Designing a minibinder against a periplasmic heavy metal sensor

Target, a periplasmic heavy metal sensor from candidate division Zixibacteria: MKPGILLVLLALAASVAAQPPPPLPEEGGPMRKQIREKIQTMKIWRLTEEVGLSPEQSEKFFPIYNRHQKALEELDARRNELVSTLERMSNNAEVSDKEISETTRQLEEIPGKIIEERRKFMKEIGAVLPLRQQAKLMVFEERFRQRLQEFIRDIRRGNPGRRMGE

Starting binder: SMTREERIAKVFRRMAEILDRIDELKDDPVALQDPATQDEIDDLLDRLAAYILYLFEQGAVSEEQAFDVLTRIVDIARFVEAVRERR

Backbone model:
């Protein structure tokens, strides 16, 4: 484990808790930007440790990983835009069937573009990581998703502290 | 003058409400195109971050739980920014 994850969390918590009132909704600002930058750093440390990346591997892996994440985010944003466009067009009798069909075609292409992006990512990291490290990356992503879903469910059910440390 | 345990319980309830509101807004493609919705999600993410860090400082959540929630916050913020940049 890379040292400092706990120290970064404690530093972030200290800056948030410098004012000891009850936690009430507050406006955003520079704190969110600081948090985002620190969390990206901690994610890098966490992935490096869990996958077992060497420094040389990390230098090649993270540019690929970051480009991949950005590409997926852009595809998801594009899908959202297309669905919004189709809703507007479907409510407008002046829009032609040809225009609706073209937009529907673009929306239907998004799943294939996501699959191709994931295939491209796996090909690119295959040049950097042996199969055992590739497997560790897949397990890390799945465990993160599973832990988060479980914790959010516990928060929504009112039992969030029950599993901590027990 | 609430007790520490009452404040912690209140924060967890507020977090549940914030999470539900974020999901409602994020999962509505038409609403998400509206800059006002994007700004509301950003504000909710800031509040969620403050709450999870408060809980971590109070020992009410683990390091892993705090990290996981903060990572989710960043992921949602990046998605909203991607939506914003396409407008």
């Amino acid at each position: 484990m890379k040292p400092g994850i706990l120290l970064v969390l404690l530093a972030l918590a200290a800056s948030v808790a410098a004012q000891p009132p009850p936690p009430l909704p507050e406006e955003g600002g520079p704190m969110r930007k600081q948090i985002r930058e620190k969390i990206q750093t901690m994610k890098i440390w966490r992935l490096t440790e869990e996958v077992g990346l060497s420094p040389e591997q990390s230098e090649k892996f993270f540019p690929i990983y970051n480009r991949h994440q950005k590409a997926l985010e852009e595809l998801d944003a594009r899908r959202n835009e297309l669905v919004s466009t189709l809703e507007r067009m479907s409510n407008n009798a002046e829009v032609s069937d040809k225009e609706i069909s073209e937009t529907t075609r673009q929306l239907e292409e998004i799943p294939g573009k996501i699959i191709e992006e994931r295939r491209k990512f796996m090909k690119e990291i295959g040049a950097v990581l042996p199969l055992r490290q590739q497997a560790k990356l897949m397990v890390f992503e799945e465990r993160f998703r599973q832990r988060l879903q479980e914790f959010i469910r516990d928060i929504r059910r009112g039992n969030p502290g029950r599993r901590m440390g027990e | 003058s609430m007790t520490r345990e009452e404040r912690i319980a209140k924060v967890f309830r507020r977090m549940a409400e914030i999470l539900d509101r974020i999901d409602e807004l994020k999962d509505d493609p038409v609403a998400l195109q509206d800059p006002a919705t994007q700004d509301e999600i950003d504000d909710l993410l800031d509040r969620l971050a403050a709450y999870i860090l408060y809980l971590f400082e109070q020992g009410a959540v683990s390091e892993e739980q705090a990290f996981d929630v903060l990572t989710r916050i960043v992921d949602i913020a990046r998605f909203v920014e991607a939506v914003r940049e396409r407008r």

Nothing here is measured: every structure and outcome is a computed prediction.

1. Problem: Do the binder changes E63T and Q65M favour binding or disfavour it? Solution: They are predicted to disfavour it strongly, so the starting design remains the reference. Binder T63 still lies against target L6 and L9 and reaches M1, but lacks the hydrogen bond that E63 makes to the L6 backbone. Binder M65, like Q65, meets target F151. Threonine may be too short to make that bond, though neither change is tested alone.

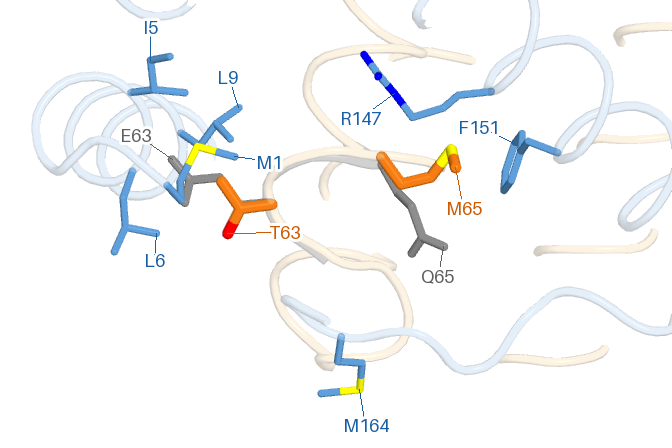
E63T and Q65M near target L6, L9 and F151, with old side chains gray, new ones orange and target residues blue. Each close-up shows one of several predicted models, with close polar atoms joined by dashes; the text counts only contacts that most of the models share.

2. Problem: Suppose F56H and E57M are present. Does this become a poorer binder? Solution: Yes, a poorer one in the prediction. Binder F56 rests against target L9 and L10, whereas H56 keeps only L9. Binder M57 preserves the contact with target A13. A polar histidine probably covers these leucines less well than phenylalanine does.

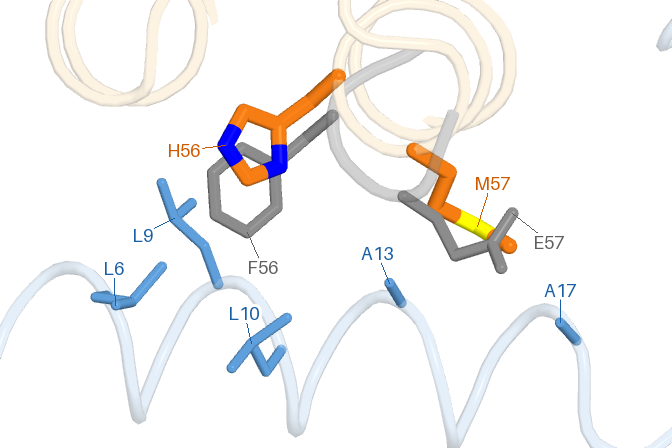
F56H and E57M beside target L9, L10 and A13.

3. Problem: Could L19Y and L53Q give the binder a tighter hold on the target? Solution: No, the modelled hold is looser. Binder L53 nestles among target L12, A13, V16 and I35, while Q53 only grazes A13, V16 and M31, suggesting that an amide suits this nonpolar patch poorly. Binder Y19 stays against target I152 and I155 but loses the backbone hydrogen bond to R156.

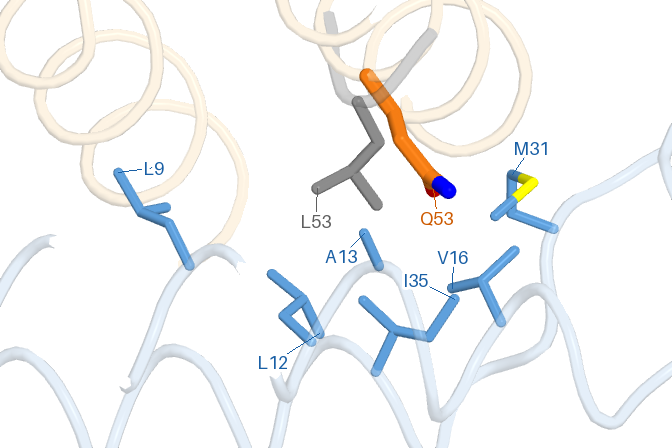
L53Q among target L12, A13, V16 and I35.

4. Problem: Do F12M and F67K favour binding or disfavour it? Solution: They disfavour predicted binding by a wide margin. Binder M12 keeps target P160 but gives up I155. Binder K67 retains target M42 and R46, adding a backbone hydrogen bond to the latter, but loses K43. Removing the aromatic rings may be costly, as may placing a positive charge beside target K43 and R46.

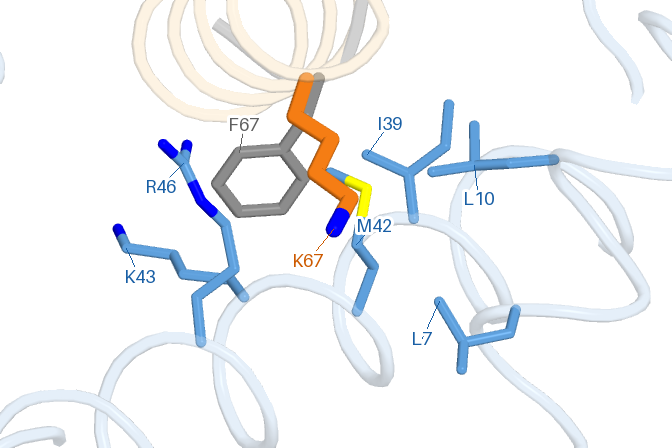
F67K with target M42, K43 and R46.

5. Problem: Suppose the binder carries M15Y and T71L. Does it bind more poorly? Solution: Yes, it is expected to. Binder Y15 keeps the contact with target I155, and binder L71 adds target I39 to K43 and F144. However, binder A16 and L19 both lose target I155, and the backbone hydrogen bond from L19 to target R156 disappears. The bulkier tyrosine may push its helix 1 neighbours off the target.

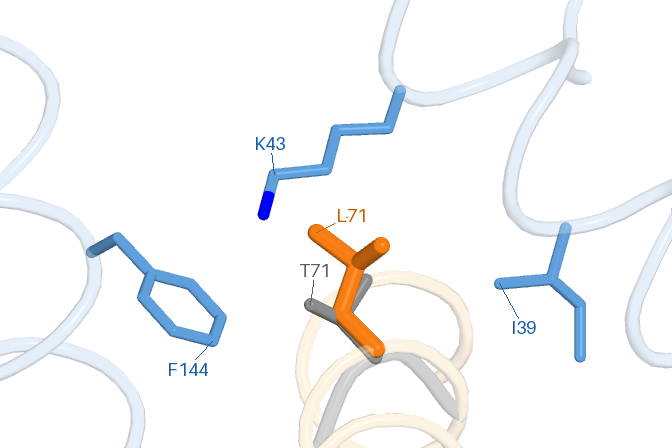
T71L among target I39, K43 and F144.

6. Problem: Could T71I and R78N tighten the hold? Solution: Yes, the predicted hold is tighter, and this variant becomes the reference with both changes. Binder I71 gains target I39 while keeping K43 and F144, plausibly because isoleucine offers more nonpolar surface than threonine. Binder N78 still touches target E73, without arginine's salt bridge. The bridges from binder D42 to target R32 and binder D75 to target K43 also go, so the contacts explain the gain only partly.

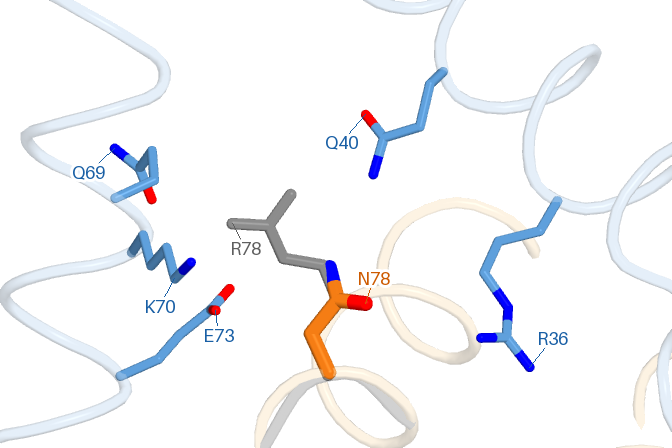
R78N near target R36, Q40 and E73.

7. Problem: Do F12L and L32W favour binding or disfavour it? Solution: They disfavour it, by the computation. In the reference, binder F12 spans target I155, P160 and M164, but leucine reaches only P160. On binder helix 2, W32 merely brushes target N80, against which L32 sits closely. Leucine may be too small for its site and tryptophan too large for its own.

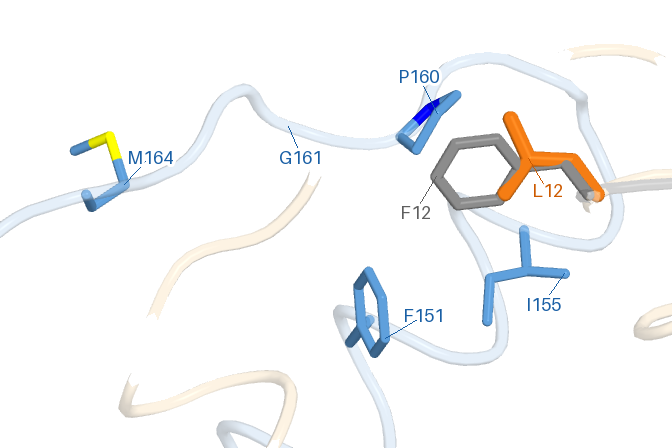
F12L beside target I155, P160 and M164.

8. Problem: Suppose L19Q and D43R are introduced. Is the binder poorer for it? Solution: Yes, it is predicted to be much poorer. Binder Q19 keeps target I152 and the backbone hydrogen bond to R156, but loses I155. Binder D43 only skims target G28, and R43 finds no lasting partner. Lost nonpolar contact and the charge reversal could both matter, though the contact differences look small for so large a drop.

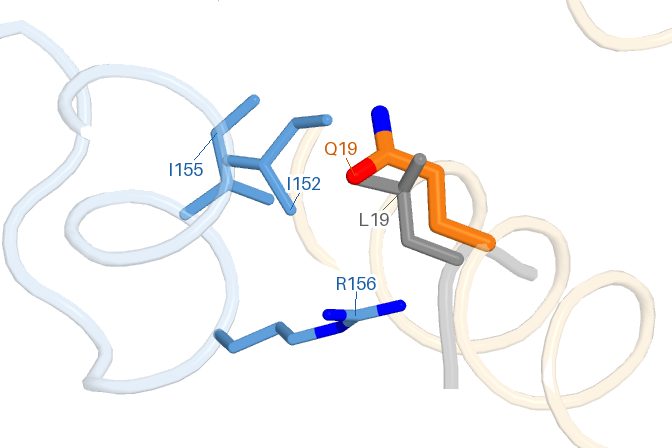
L19Q with target I152, I155 and R156.

9. Problem: Could F12W and A66D give a tighter hold? Solution: No, the computed hold is far looser. Binder W12 keeps phenylalanine's partners and adds target F151, while binder position 66 trades a faint contact with target L9 for one with M42. The binder shifts on the target, and its L53 leaves target L12, A13 and V16. A charge in nonpolar surroundings or the larger ring might force this movement.

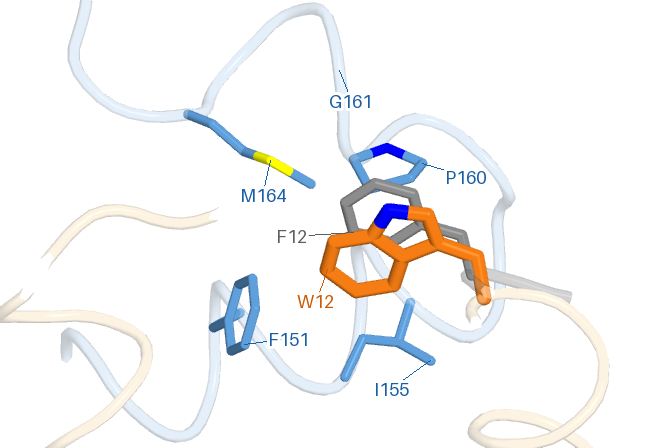
F12W near target F151, I155, P160 and M164.

10. Problem: Do Q33E and F56I favour binding or disfavour it? Solution: They heavily disfavour it in the prediction. In the reference, binder Q33 lightly touches target N80, E81 and S84, and binder F56 covers target L9 and L10. The variant cannot be placed reliably on the target, so its contacts are unknown. Repulsion from target E81 and loss of the ring over the leucines are only possibilities.

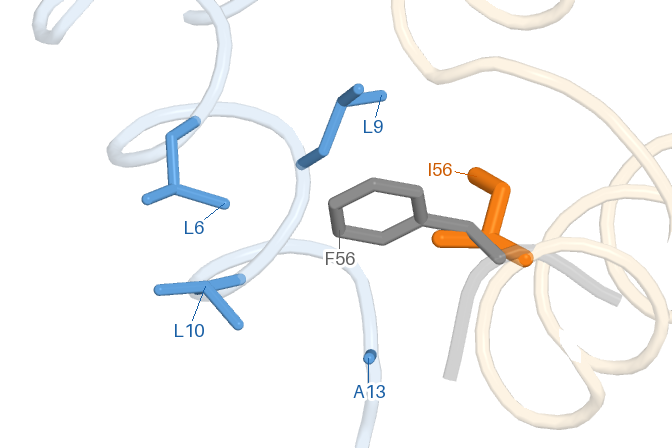
F56I with target L6, L9, L10 and A13.

11. Problem: Suppose E57G and E63R are present. Does the binder become poorer? Solution: Yes, far poorer as modelled. Binder G57 loses target A13, and glycine may also destabilise helix 3. Binder R63 meets target L12, abandoning I5, L6, L9 and the hydrogen bond to the L6 backbone. Variant 1 also loses that bond and falls sharply, which suggests that the glutamate matters.

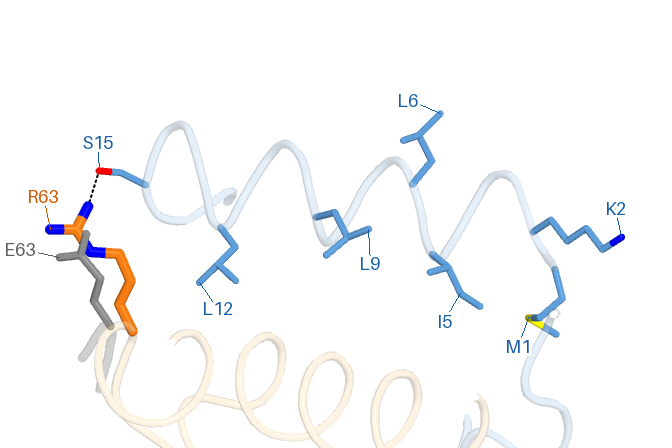
E63R near target I5, L6, L9 and L12.

12. Problem: Could F67W and I73Y strengthen the hold? Solution: No, a looser hold is predicted. Binder W67 leaves target K43 and R46 for V8, L9 and I39, and hydrogen-bonds to the I5 backbone. Binder position 73 exchanges target M31 for I39 and a hydrogen bond to R36. New salt bridges form elsewhere, but binder I71 loses target I39 and binder E57 loses target A13. The added bulk may disturb the existing fit.

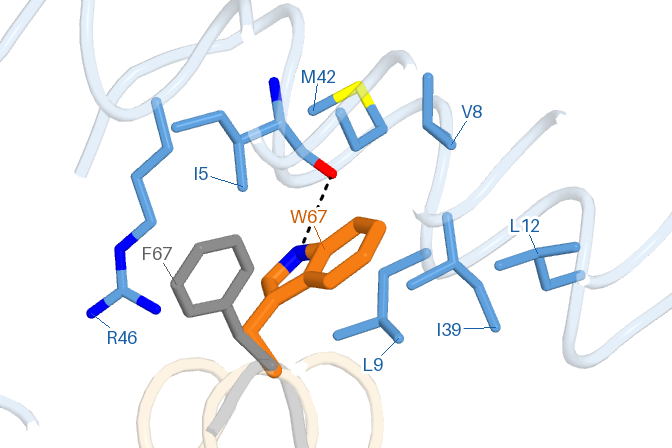
F67W among target I5, V8, L9, I39 and M42.

13. Problem: Do A66G and R72M favour binding or disfavour it? Solution: Neither, it seems from the prediction, and the reference stands. Binder G66 gives up only a glancing contact with target L9. Binder M72 lies against target L148, as arginine does, and also reaches I152. Position 72 may need a long side chain more than a charge.

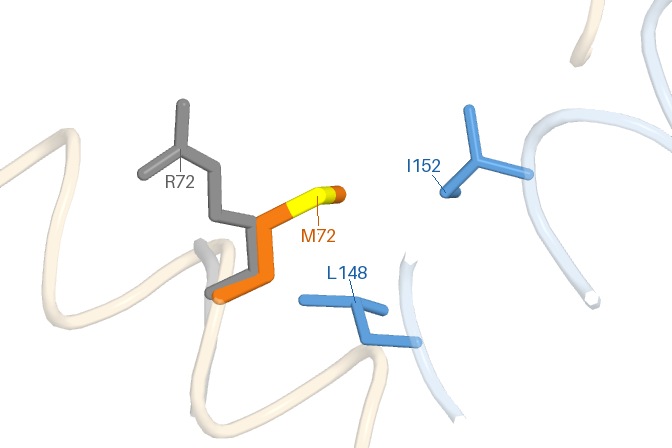
R72M beside target L148 and I152.

14. Problem: Suppose the binder carries V69F and E81D. Is it a poorer binder? Solution: No, it is predicted to be a better one, and both changes pass into the reference. Binder F69 extends valine's contact with target F151 to I152. Binder D81 forms a salt bridge with target R36, where the glutamate has no stable partner, and binder D42 regains its bridge to target R32. Wider nonpolar coverage and charge pairing may both contribute.

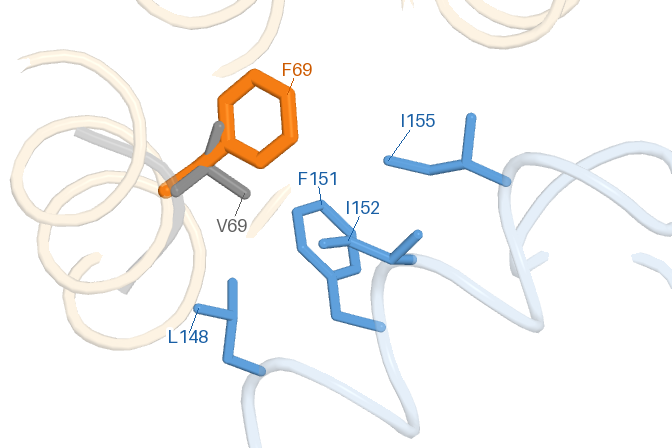
V69F with target L148, F151, I152 and I155.

15. Problem: Could K10Y and Q65R give a tighter hold? Solution: No, the modelled hold stays similar, and neither change is kept. Binder position 10 makes no consistent contact in either form. Binder R65 stays against target F151 and forms a salt bridge with D154, but comes close to target R163. Attraction and repulsion may roughly cancel.

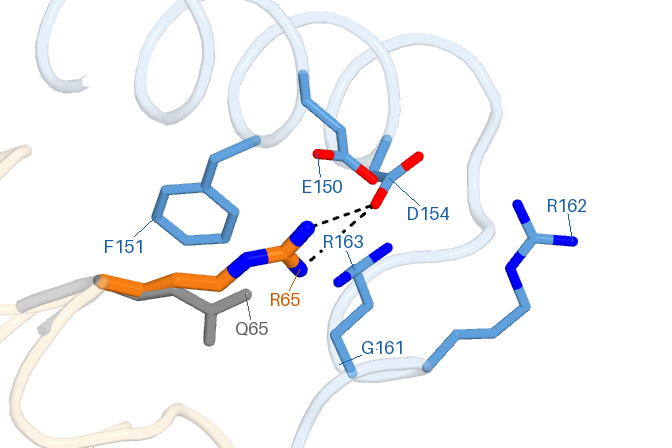
Q65R near target F151, D154 and R163.

16. Problem: Do L19Y and Y51N favour binding or disfavour it? Solution: Neither, as computed, so the reference is unchanged. Binder Y19 trades target I155 and the backbone hydrogen bond to R156 for close contact with I152 and R156. Binder N51 lets go of target P22. Since L19Y is tolerated here, L53Q is the likelier cause of the decline in variant 3, although the reference differs.

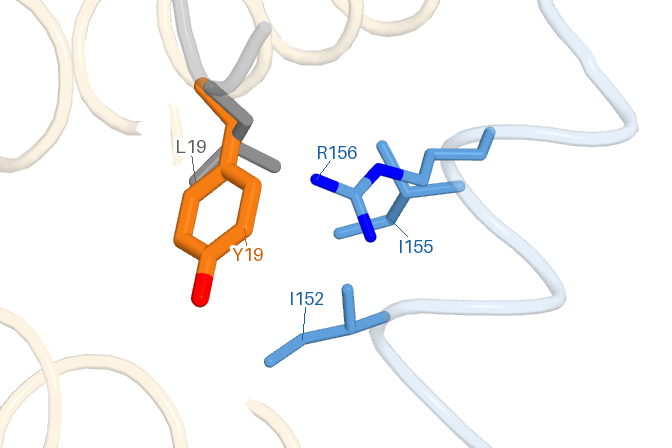
L19Y beside target I152, I155 and R156.

17. Problem: Suppose Y54F and F67E are introduced. Does the binder become poorer? Solution: No, it is predicted to be about as good as before, and the reference stays. Binder F54 loses target P21 and P22, and the binder settles into a different position. Binder E67 keeps target M42, exchanges I5 and K43 for L6, and forms a salt bridge with R46. That pairing, unavailable to the lysine in variant 4, may compensate for the missing ring.

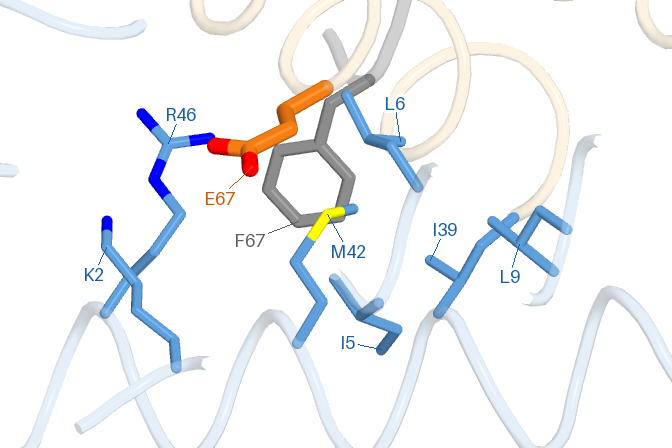
F67E with target I5, L6, M42 and R46.

18. Problem: Could Y51F and R72K tighten the hold? Solution: No, the expected hold is much the same, and the changes are not kept. Binder F51 loses target P22, while binder K72 retains target L148 and adds I152. Together with variants 13 and 16, this suggests that both positions allow some freedom.

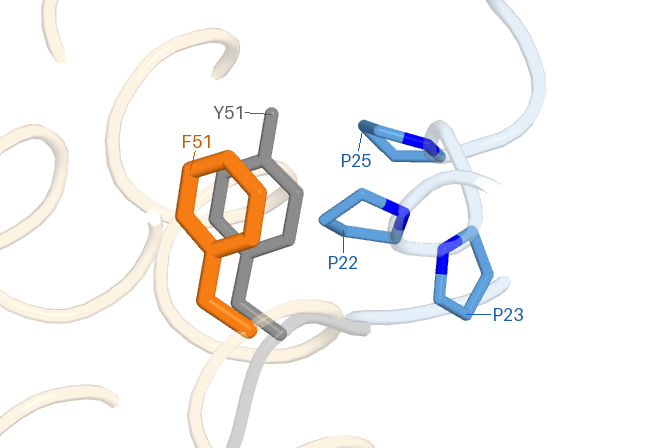
Y51F near target P22, P23 and P25.

The best design overall is variant 14, which carries V69F, T71I, R78N and E81D. It is predicted to bind better than the starting design, and its interface is modelled with confidence.

Final binder: SMTREERIAKVFRRMAEILDRIDELKDDPVALQDPATQDEIDDLLDRLAAYILYLFEQGAVSEEQAFDFLIRIVDIANFVDAVRERR

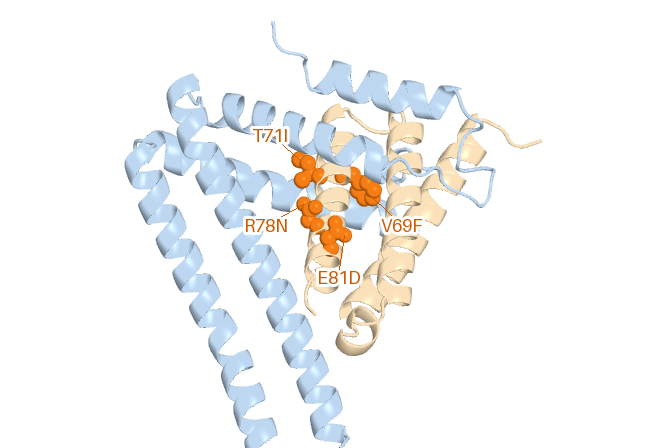
The whole final complex, with the target pale blue, the binder pale orange and the side chains changed by V69F, T71I, R78N and E81D as orange spheres.

The predictions favour broad nonpolar coverage of this target's helices. On binder helix 4, that means an aromatic residue at 69 against target F151 and I152, and isoleucine at 71 against target F144. On helix 3, they favour keeping L53 against target L12, A13 and V16, and F56 against target L9 and L10. On helix 1, F12 suits target I155 and P160, and position 19 accepts leucine or tyrosine. Changes always come in pairs here, so each single-position preference is an inference.

Around these patches, the favoured design sets acidic side chains against target arginines: binder D20 and D23 with R156, binder D42 and D46 with R32, binder E64 and D68 with R147, and binder D81 with R36. Binder N78 also hydrogen-bonds to target R36, and binder E63 to the backbone of target L6. Binder positions 10, 51 and 72 appear tolerant.

The predictions argue against replacing binder F12, F56 or E63, putting glutamine at 19 or 53, placing an acid at 66, or using lysine or tryptophan at 67. Bulk that gains new contacts while displacing established ones tends to weaken predicted binding.